Our target is a TetR/AcrR family transcriptional regulator from Deinococcus. The site is a mostly helical surface near its N-terminus, together with a helix end and loop from further along the chain.

Here is the target: MRSKRTQIITAALRRFRTFGVCGTTLQDVAEASQVPLGNLYYYFKTRDDLVLAVLEECERELTLLLTRLAPLPPTAWLAGYFEWLLADPEVAVQLGCPFGALATELRALGHPAAPRAADIVHTYLRAVRTHAESLNLPAGTGDDVFLTVQGAYVVSRVSGDAALFRASIERLRIRTLGA

And here is our starting minibinder, 68 residues long: DDDDLDDEEIRAHNRKNLKEQKAALKELIRELAEALADGDASEAEIRRLQYEISSVQDDIAGLTKYLA

A model of the two together, with the target as the first chain:
């Protein structure tokens, strides 16, 4: 059984991805995590402390993905990346990009954590760019891969259409890897 | 870790937290008033202060409900 602190962070991340930071209270998180509100405030003094902990979890998840793919040569790296994207299109459509989830909202709010959220997105972009640009493809292909993935998240989420997400990623894989 | 938490310890922690958040709110309101009076404050700084005030108010409400 996971610790209470971990249960709270997991519930908060899902709530923030679904409803936004502004759309989520610590009462909502307490209910979703099944941790009493008083205990929640014991673990996280303020909502902003919880926001930072959620961003740390996003960083950890990105690091885990990039570490798993790191030993692979560029073609296999990208194949593994596309397989990761295709693992659960329903979740992708419901929750959007797991690593960029909070960045736009925090920037709009002027939140002190906004630069940290932006760094997560930039780290992710650089990893995709570097490996795609190792493939002897036209200049700008690395950024096009990343931007297509982000567009697929946005449009598929707006439409509630997991098949659109899946098809977009499958076409991108063929374009990128020569299938 | 949660198995060792005492209700009295949690309540004492949260009473202290509530006191700290009320003090933080008072300071944030003063900072916003100064920023609005100051011709040099940016719109981004004002939005940040407004967000922080709203966030602290939510925490005060949650802690007050718990301690009631």
């Amino acid at each position: 059984m996971r610790s209470k602190r971990t249960q709270i962070i997991t519930a908060a991340l899902r709530r923030f991805r679904t409803f936004g930071v502004c759309g989520t209270t610590l009462q909502d998180v307490a209910e979703a995590s099944q941790v009493p509100l008083g205990n929640l405030y014991y673990y996280f003094k303020t909502r902003d402390d919880l926001v930072l902990a959620v961003l740390e979890e996003c960083e950890r998840e990105l690091t885990l993905l990039l570490t798993r793919l790191a030993p692979l040569p560029p073609t296999a790296w990208l194949a593994g990346y596309f397989e990761w994207l295709l693992a659960d299109p329903e979740v992708a459509v419901q929750l959007g990009c797991p690593f960029g989830a909070l960045a736009t909202e925090l920037r709009a709010l002027g939140h002190p954590a906004a630069p940290r959220a932006a760094d997560i997105v930039h780290t992710y972009l650089r990893a995709v760019r570097t490996h795609a640009e190792s493939l002897n493809l036209p200049a700008g292909t690395g950024d096009d891969v990343f931007l297509t993935v982000q567009g697929a998240y946005v449009v598929s989420r707006v439409s509630g259409d997991a098949a659109l997400f899946r098809a977009s990623i499958e076409r991108l894989r063929i374009r990128t890897l020569g299938a | 870790d949660d198995d060792d938490l005492d209700d009295e310890e949690i309540r004492a922690h949260n009473r202290k937290n509530l006191k700290e958040q009320k003090a933080a709110l008072k300071e944030l309101i003063r900072e916003l008033a100064e920023a609005l009076a100051d011709g040099d404050a940016s719109e981004a700084e004002i939005r940040r202060l407004q967000y922080e005030i709203s966030s602290v108010q939510d925490d005060i409400a949650g802690l007050t409900k718990y301690l009631a």

Every structure and outcome we discuss comes from computational prediction rather than measurement, so real binding may differ.

The binder's opening loop and first helix lie along the target's Gly38, Tyr42, Tyr43 and Lys45. Its second helix runs from the target's Leu109 and neighboring loop, past Asp48 and Arg47, to Tyr41 and Gly38. Each design is made from the best one so far, which we call the incumbent, and judged against it.

## Design 1: Positions 10, 58 and 66

In the I10T, D58E, Y66L variant, predicted recognition of the target is poorer. On the binder's first helix, Ile10 rests against the target's Gly38 and Tyr42, whereas the smaller, polar threonine only grazes them. On the second helix, Glu58 keeps the salt bridge to target Arg47, and Leu66 still meets target Gly38. Lost packing at position 10 is a plausible cause, though we cannot separate the changes. We keep the starting design.

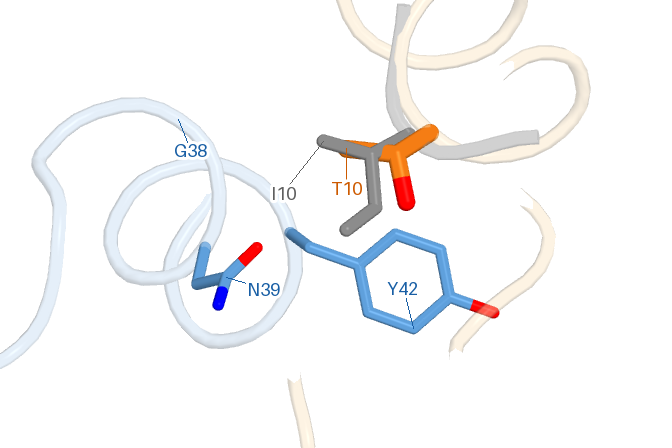
I10T beside target Gly38, Asn39 and Tyr42, with the old side chain in gray, the new one in orange and the target's residues in blue. The close-ups each come from a single predicted structure, whose polar contacts are dashed; the text follows the consensus of the predictions, so the two can differ.

## Design 2: Position 65

The K65L variant shows essentially unchanged binding in the prediction. Lysine and leucine alike only brush target Gln27 from this spot late in the second helix, so there seems little to gain or lose. The incumbent stays.

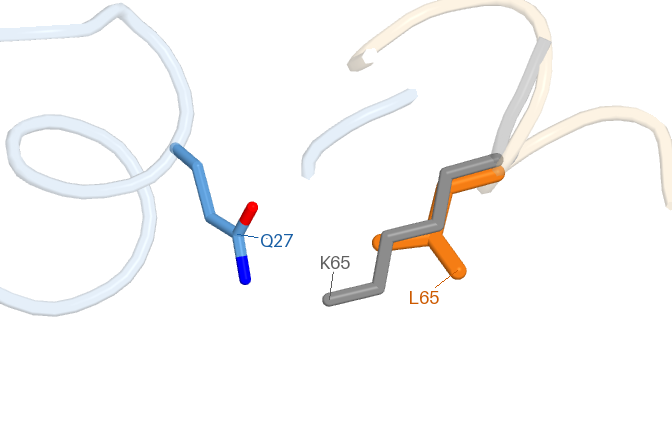
K65L beside target Gln27.

## Design 3: Along the second helix

With R48D, Y51T and K65N, the binder is expected to bind far less tightly than the incumbent. Its Tyr51 lies against target Cys22, Leu109 and His111 and hydrogen bonds to target Asp48. Threonine offers only a hydrogen bond to the Leu109 backbone. The new aspartate scarcely reaches target Gly110, where arginine packed, and Asn65 finds no stable partner. The salt bridge to target Arg47 goes too. Losing the large ring probably matters, but it is not tested alone, and we discard the set.

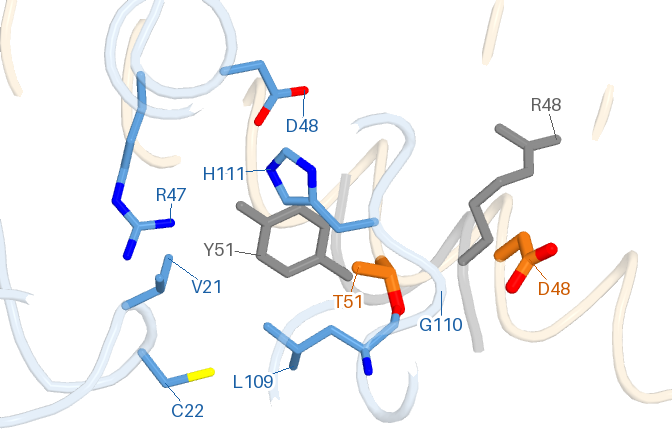
Y51T and R48D among target Cys22, Asp48, Leu109, Gly110 and His111.

## Design 4: Positions 13, 17, 20 and 47

Together, H13Y, N17D, E20S and R47M appear highly detrimental to predicted binding. In the incumbent, His13 packs against target Tyr42, Asn17 and Glu20 engage target Lys45, and the binder's own Arg47 skims target Ala108 and Leu109. The variant cannot be placed reliably on the target, so we have no new contacts to read. Disturbing the partners of Lys45 is one possible explanation. The incumbent stands.

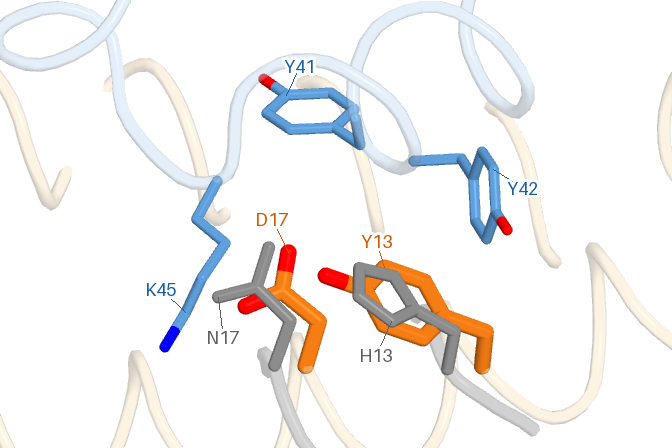
H13Y and N17D with target Tyr41, Tyr42 and Lys45.

## Design 5: Position 66

In the Y66V variant, modelled recognition of the target is better. Near the end of the second helix, tyrosine packs against target Gly38, while valine contacts Leu37 as well. A compact, branched hydrophobic side chain seems to fit this patch more snugly, even though binder Ile10 gives up its contact with Gly38. This is our new incumbent.

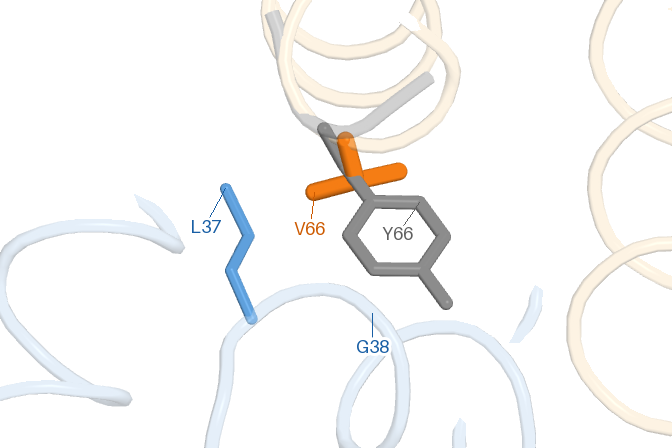
Y66V beside target Leu37 and Gly38.

## Design 6: Positions 5, 48, 58 and 59

The L5P, R48F, D58E, D59V variant shows improved predicted binding. Where binder Arg48 now only grazes the target, Phe48 spreads over Gly110, His111 and Pro112, and its backbone hydrogen bonds to that of Leu109. Binder Glu58, a carbon longer than aspartate, keeps the salt bridge to target Arg47 and also reaches Leu26, packing against it and hydrogen bonding to its backbone.

There are trade-offs. Binder Val59 still packs against target Tyr41 but gives up aspartate's hydrogen bonds and its contact with target Thr46, while binder Pro5 holds target Tyr42 and lets go of Tyr43. The added packing may outweigh these losses. All four changes carry forward and share the credit.

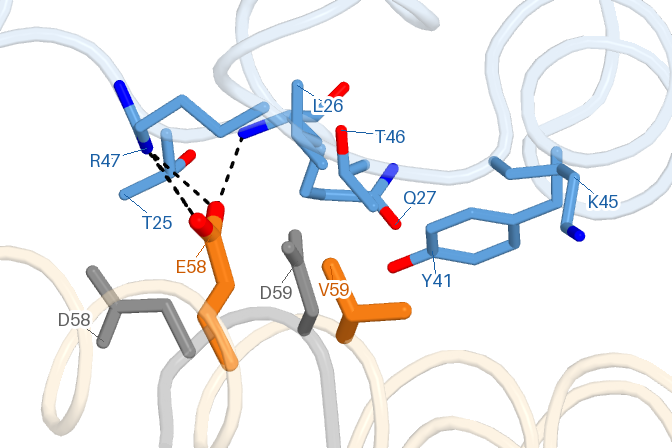
D59V and D58E among target Leu26, Tyr41, Thr46 and Arg47.

## Design 7: Positions 5, 48 and 58

With P5V, F48R and E58D, the binder is predicted to bind less tightly than the incumbent. Its Val5 meets target Tyr42 as proline does, but Arg48 loses the ring's hold on the loop from target Gly110 to Pro112. Binder Asp58 keeps its bonds to target Arg47 and the Leu26 backbone, shifting its packing from Leu26 to Thr25. That makes position 48 the likeliest cause, and we keep the incumbent.

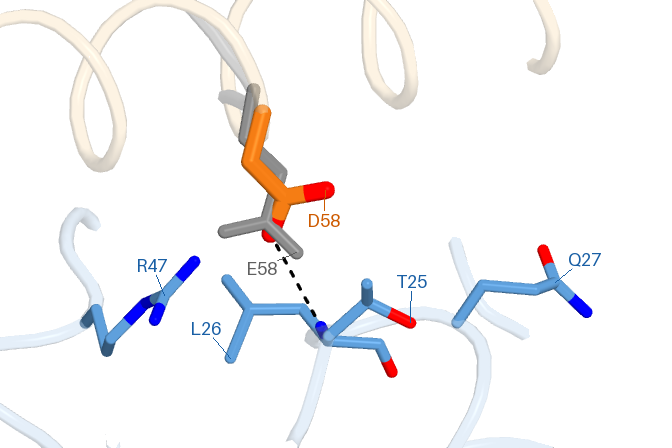
E58D beside target Thr25, Leu26, Gln27 and Arg47.

## Design 8: Near both ends of the chain

D2P, G62D and K65G together appear beneficial to computed binding. Binder positions 2 and 65 have no lasting contact with the target before or after. At 62, glycine hardly reaches target Leu37 and Tyr41, whereas aspartate packs against both and hydrogen bonds to Tyr41. Filling that space with a hydrogen bond acceptor is the natural explanation, although the other changes could affect the binder's shape. This design becomes the incumbent.

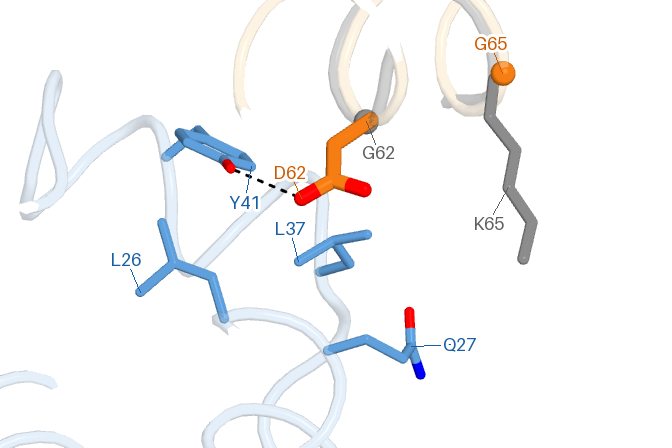
G62D and K65G with target Leu26, Gln27, Leu37 and Tyr41.

## Design 9: Position 52

In the E52K variant, predicted recognition of the target is intact but no better. On the second helix, Glu52 sits near the like charge of target Asp48, and lysine turns that pairing into a salt bridge. You might expect a gain, and the contacts do not explain its absence. Perhaps water screens these charges. We stay with Glu52.

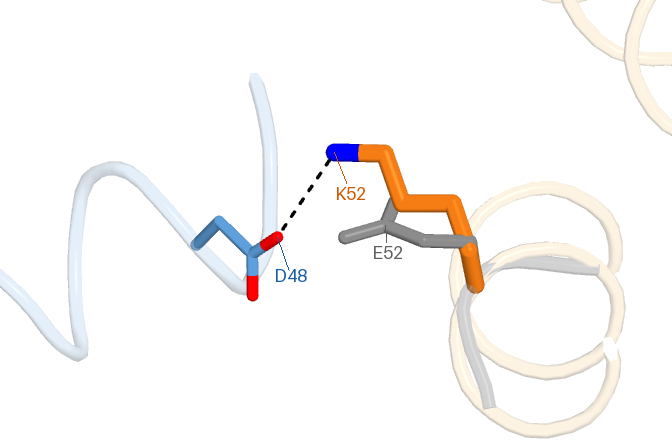
E52K beside target Asp48.

## Design 10: Positions 9, 48 and 51

The E9D, F48V, Y51H variant shows reduced binding in the model. Binder position 9 just skims target Tyr42 either way, while Val48 loses phenylalanine's contacts with the target loop. Binder His51 keeps the hydrogen bond to target Asp48 and packs there and on Pro112, but surrenders tyrosine's contacts with target Cys22, Arg47, Leu109 and His111. This region seems to need larger side chains, and we carry nothing forward.

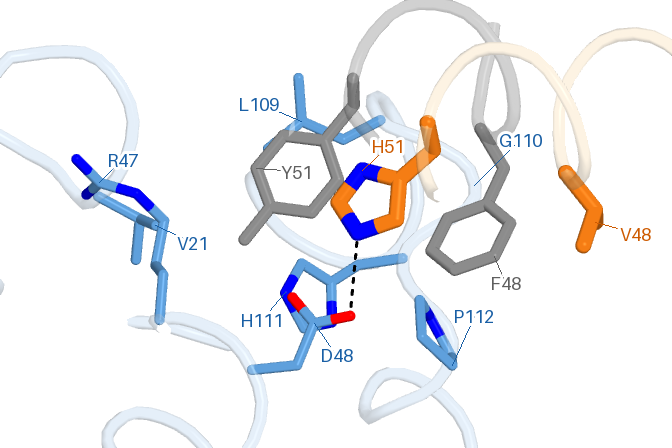
Y51H and F48V among target Arg47, Asp48, Leu109, His111 and Pro112.

## Design 11: Positions 14, 20, 21 and 62

With N14H, E20I, Q21N and D62E, the binder is expected to hold the target far less tightly than the incumbent does. In the incumbent, Asn14 hydrogen bonds to the backbone of target Gly38, Glu20 pairs with target Lys45, Gln21 brushes target Thr46, and Asp62 bonds to target Tyr41. The variant yields no trustworthy bound structure. Isoleucine cannot make a salt bridge, which may contribute, but the cause remains open. We set this design aside.

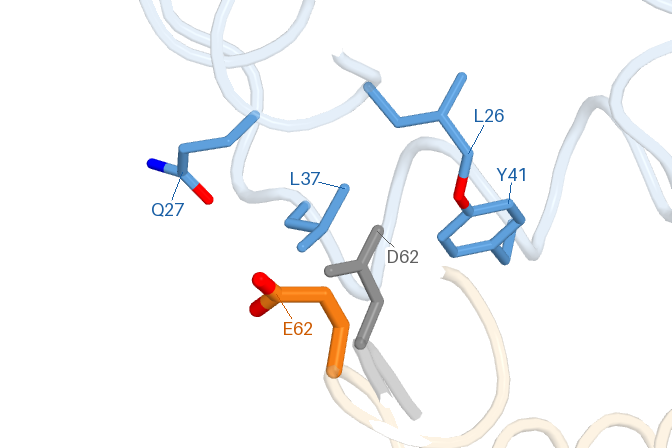
D62E with target Leu26, Gln27, Leu37 and Tyr41.

## Design 12: Leucine at 48

F48L appears inconsequential for predicted binding. Leucine retains the packing against target Gly110 and Pro112, without phenylalanine's His111 contact or backbone hydrogen bond to Leu109. Because this change stands alone, we can infer that a ring is optional here and a sufficiently long hydrophobic side chain will serve. Phe48 stays.

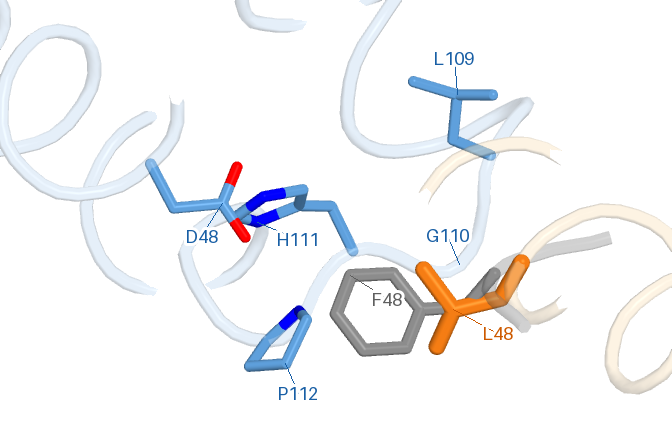
F48L beside target Leu109, Gly110, His111 and Pro112.

## Design 13: Positions 9, 13, 62 and 66

In the E9Y, H13F, D62Q, V66A variant, computed recognition of the target is much poorer. Binder Tyr9 gains packing against target Tyr42, and Phe13 preserves histidine's contacts with target Tyr42 and Lys45. The visible losses are on the second helix. Gln62 still packs but lacks the hydrogen bond to target Tyr41, and Ala66 leaves target Leu37 and hardly meets Gly38. These losses plausibly explain the drop, though neither is isolated. The incumbent remains.

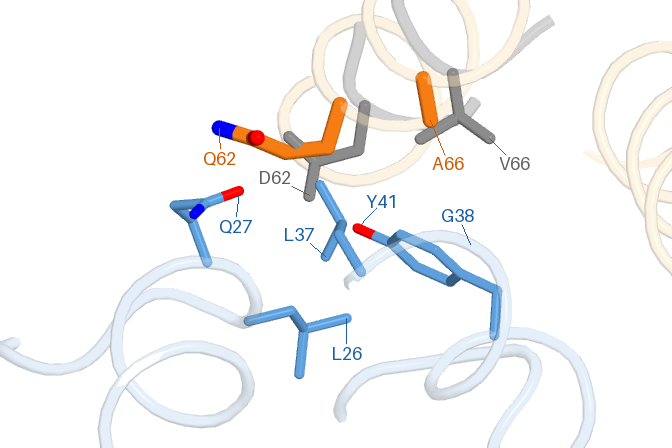
D62Q and V66A with target Leu37, Gly38 and Tyr41.

## Design 14: Positions 10, 52 and 58

The I10K, E52Q, E58D variant shows reduced predicted binding. Binder Lys10 hydrogen bonds to target Asn39 and picks up Gly38, but loses isoleucine's packing on Tyr42. Binder Gln52 removes the like charge near target Asp48 without making a stable contact. Binder Asp58 keeps its salt bridge to target Arg47 and this time loses Leu26. New polar contacts apparently fail to repay the lost packing, so we keep the incumbent.

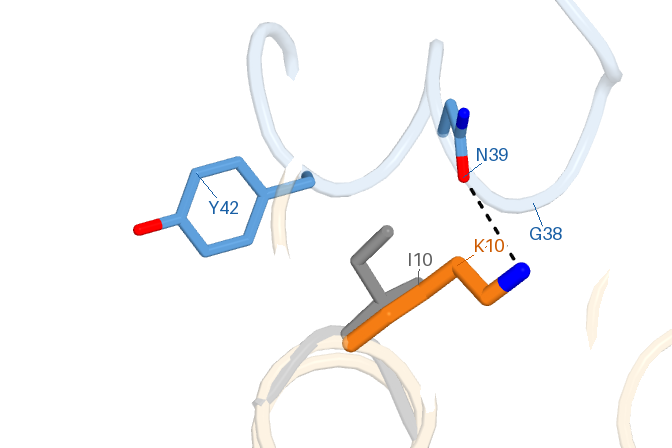
I10K beside target Gly38, Asn39 and Tyr42.

## Design 15: The opening loop and first helix

With D4N, I10V, N14R and E20D, the binder is predicted to bind far less tightly than the incumbent. Its Asn4 loses the salt bridge to target Lys4, and its Asp20 loses the one to target Lys45. Binder Val10 falls away from target Asn39 and Tyr42. Binder Arg14 packs on target Gly38 but trades the backbone hydrogen bond there for one to Asn39. Valine and aspartate preserve the chemistry of the residues they replace, which suggests that reach matters too. We adopt none of these changes.

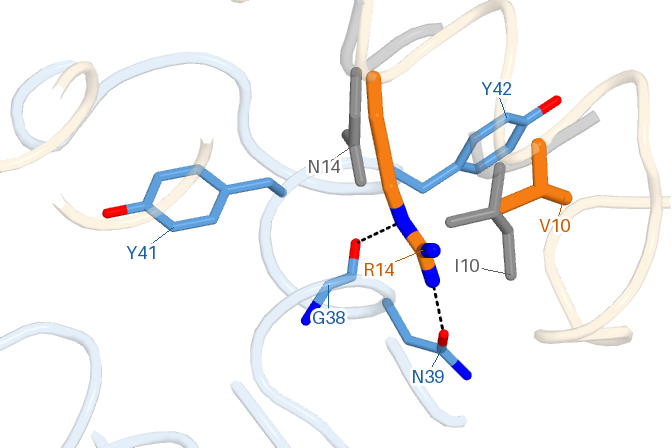
N14R and I10V among target Gly38, Asn39, Tyr41 and Tyr42.

## Design 16: Tyrosine at 48

F48Y appears to make little difference to modelled binding. Tyrosine keeps phenylalanine's contacts from target Leu109 to Pro112 and adds a hydrogen bond to target Asp48. That bond may merely replace one with water. The incumbent keeps Phe48.

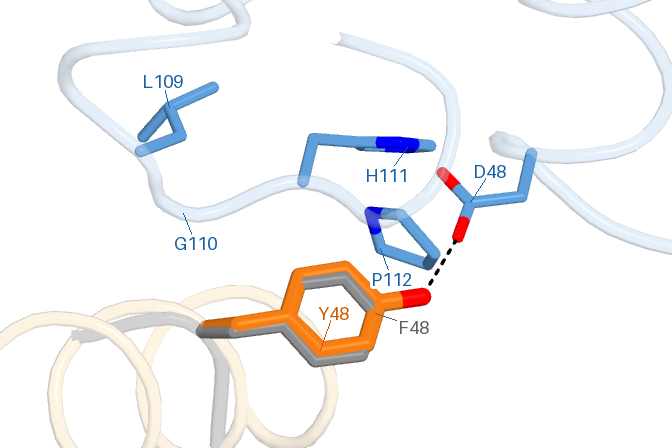
F48Y beside target Asp48, Leu109, Gly110, His111 and Pro112.

## What this target wants

Our best overall is design 8, predicted to bind far better than the start. It carries Y66V from design 5, then L5P, R48F, D58E and D59V from design 6, and its own D2P, G62D and K65G.

Here is its sequence: DPDDPDDEEIRAHNRKNLKEQKAALKELIRELAEALADGDASEAEIRFLQYEISSVQEVIADLTGVLA

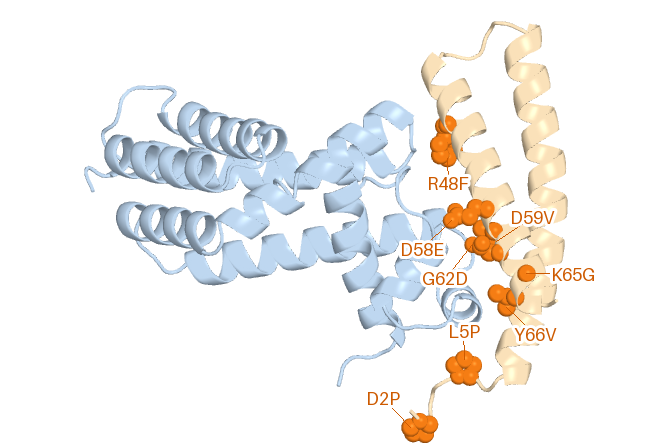
The whole final complex, with the target in pale blue, the binder in pale orange and side chains that differ from the start as orange spheres.

On the binder's second helix, the predictions favor a large hydrophobic side chain at 48 to cover the target loop, with phenylalanine, leucine and tyrosine about equal. They favor tyrosine at 51, and glutamate at 58 to span target Leu26 and Arg47. Around target Tyr41, the best design places Val59, Leu63 and a hydrogen bonding Asp62, followed by a compact Val66 against target Leu37 and Gly38. Of the gains, only that last one is tied to a single change, so the others remain inferences from combinations.

Earlier in the binder, the predictions favor keeping Ile10 against target Tyr42, Asn14 at the backbone of target Gly38, Asp4 near target Lys4, and His13, Asn17 and Glu20 around target Lys45.

They argue against shrinking the side chains at binder positions 10, 20 and 51, using valine or arginine at 48, going down to alanine at 66, or giving up the hydrogen bond at 62. Extra polar bonds to target Asp48 bring no predicted gain. What the predictions favor is close packing, supported by polar side chains of the length needed to meet their partners.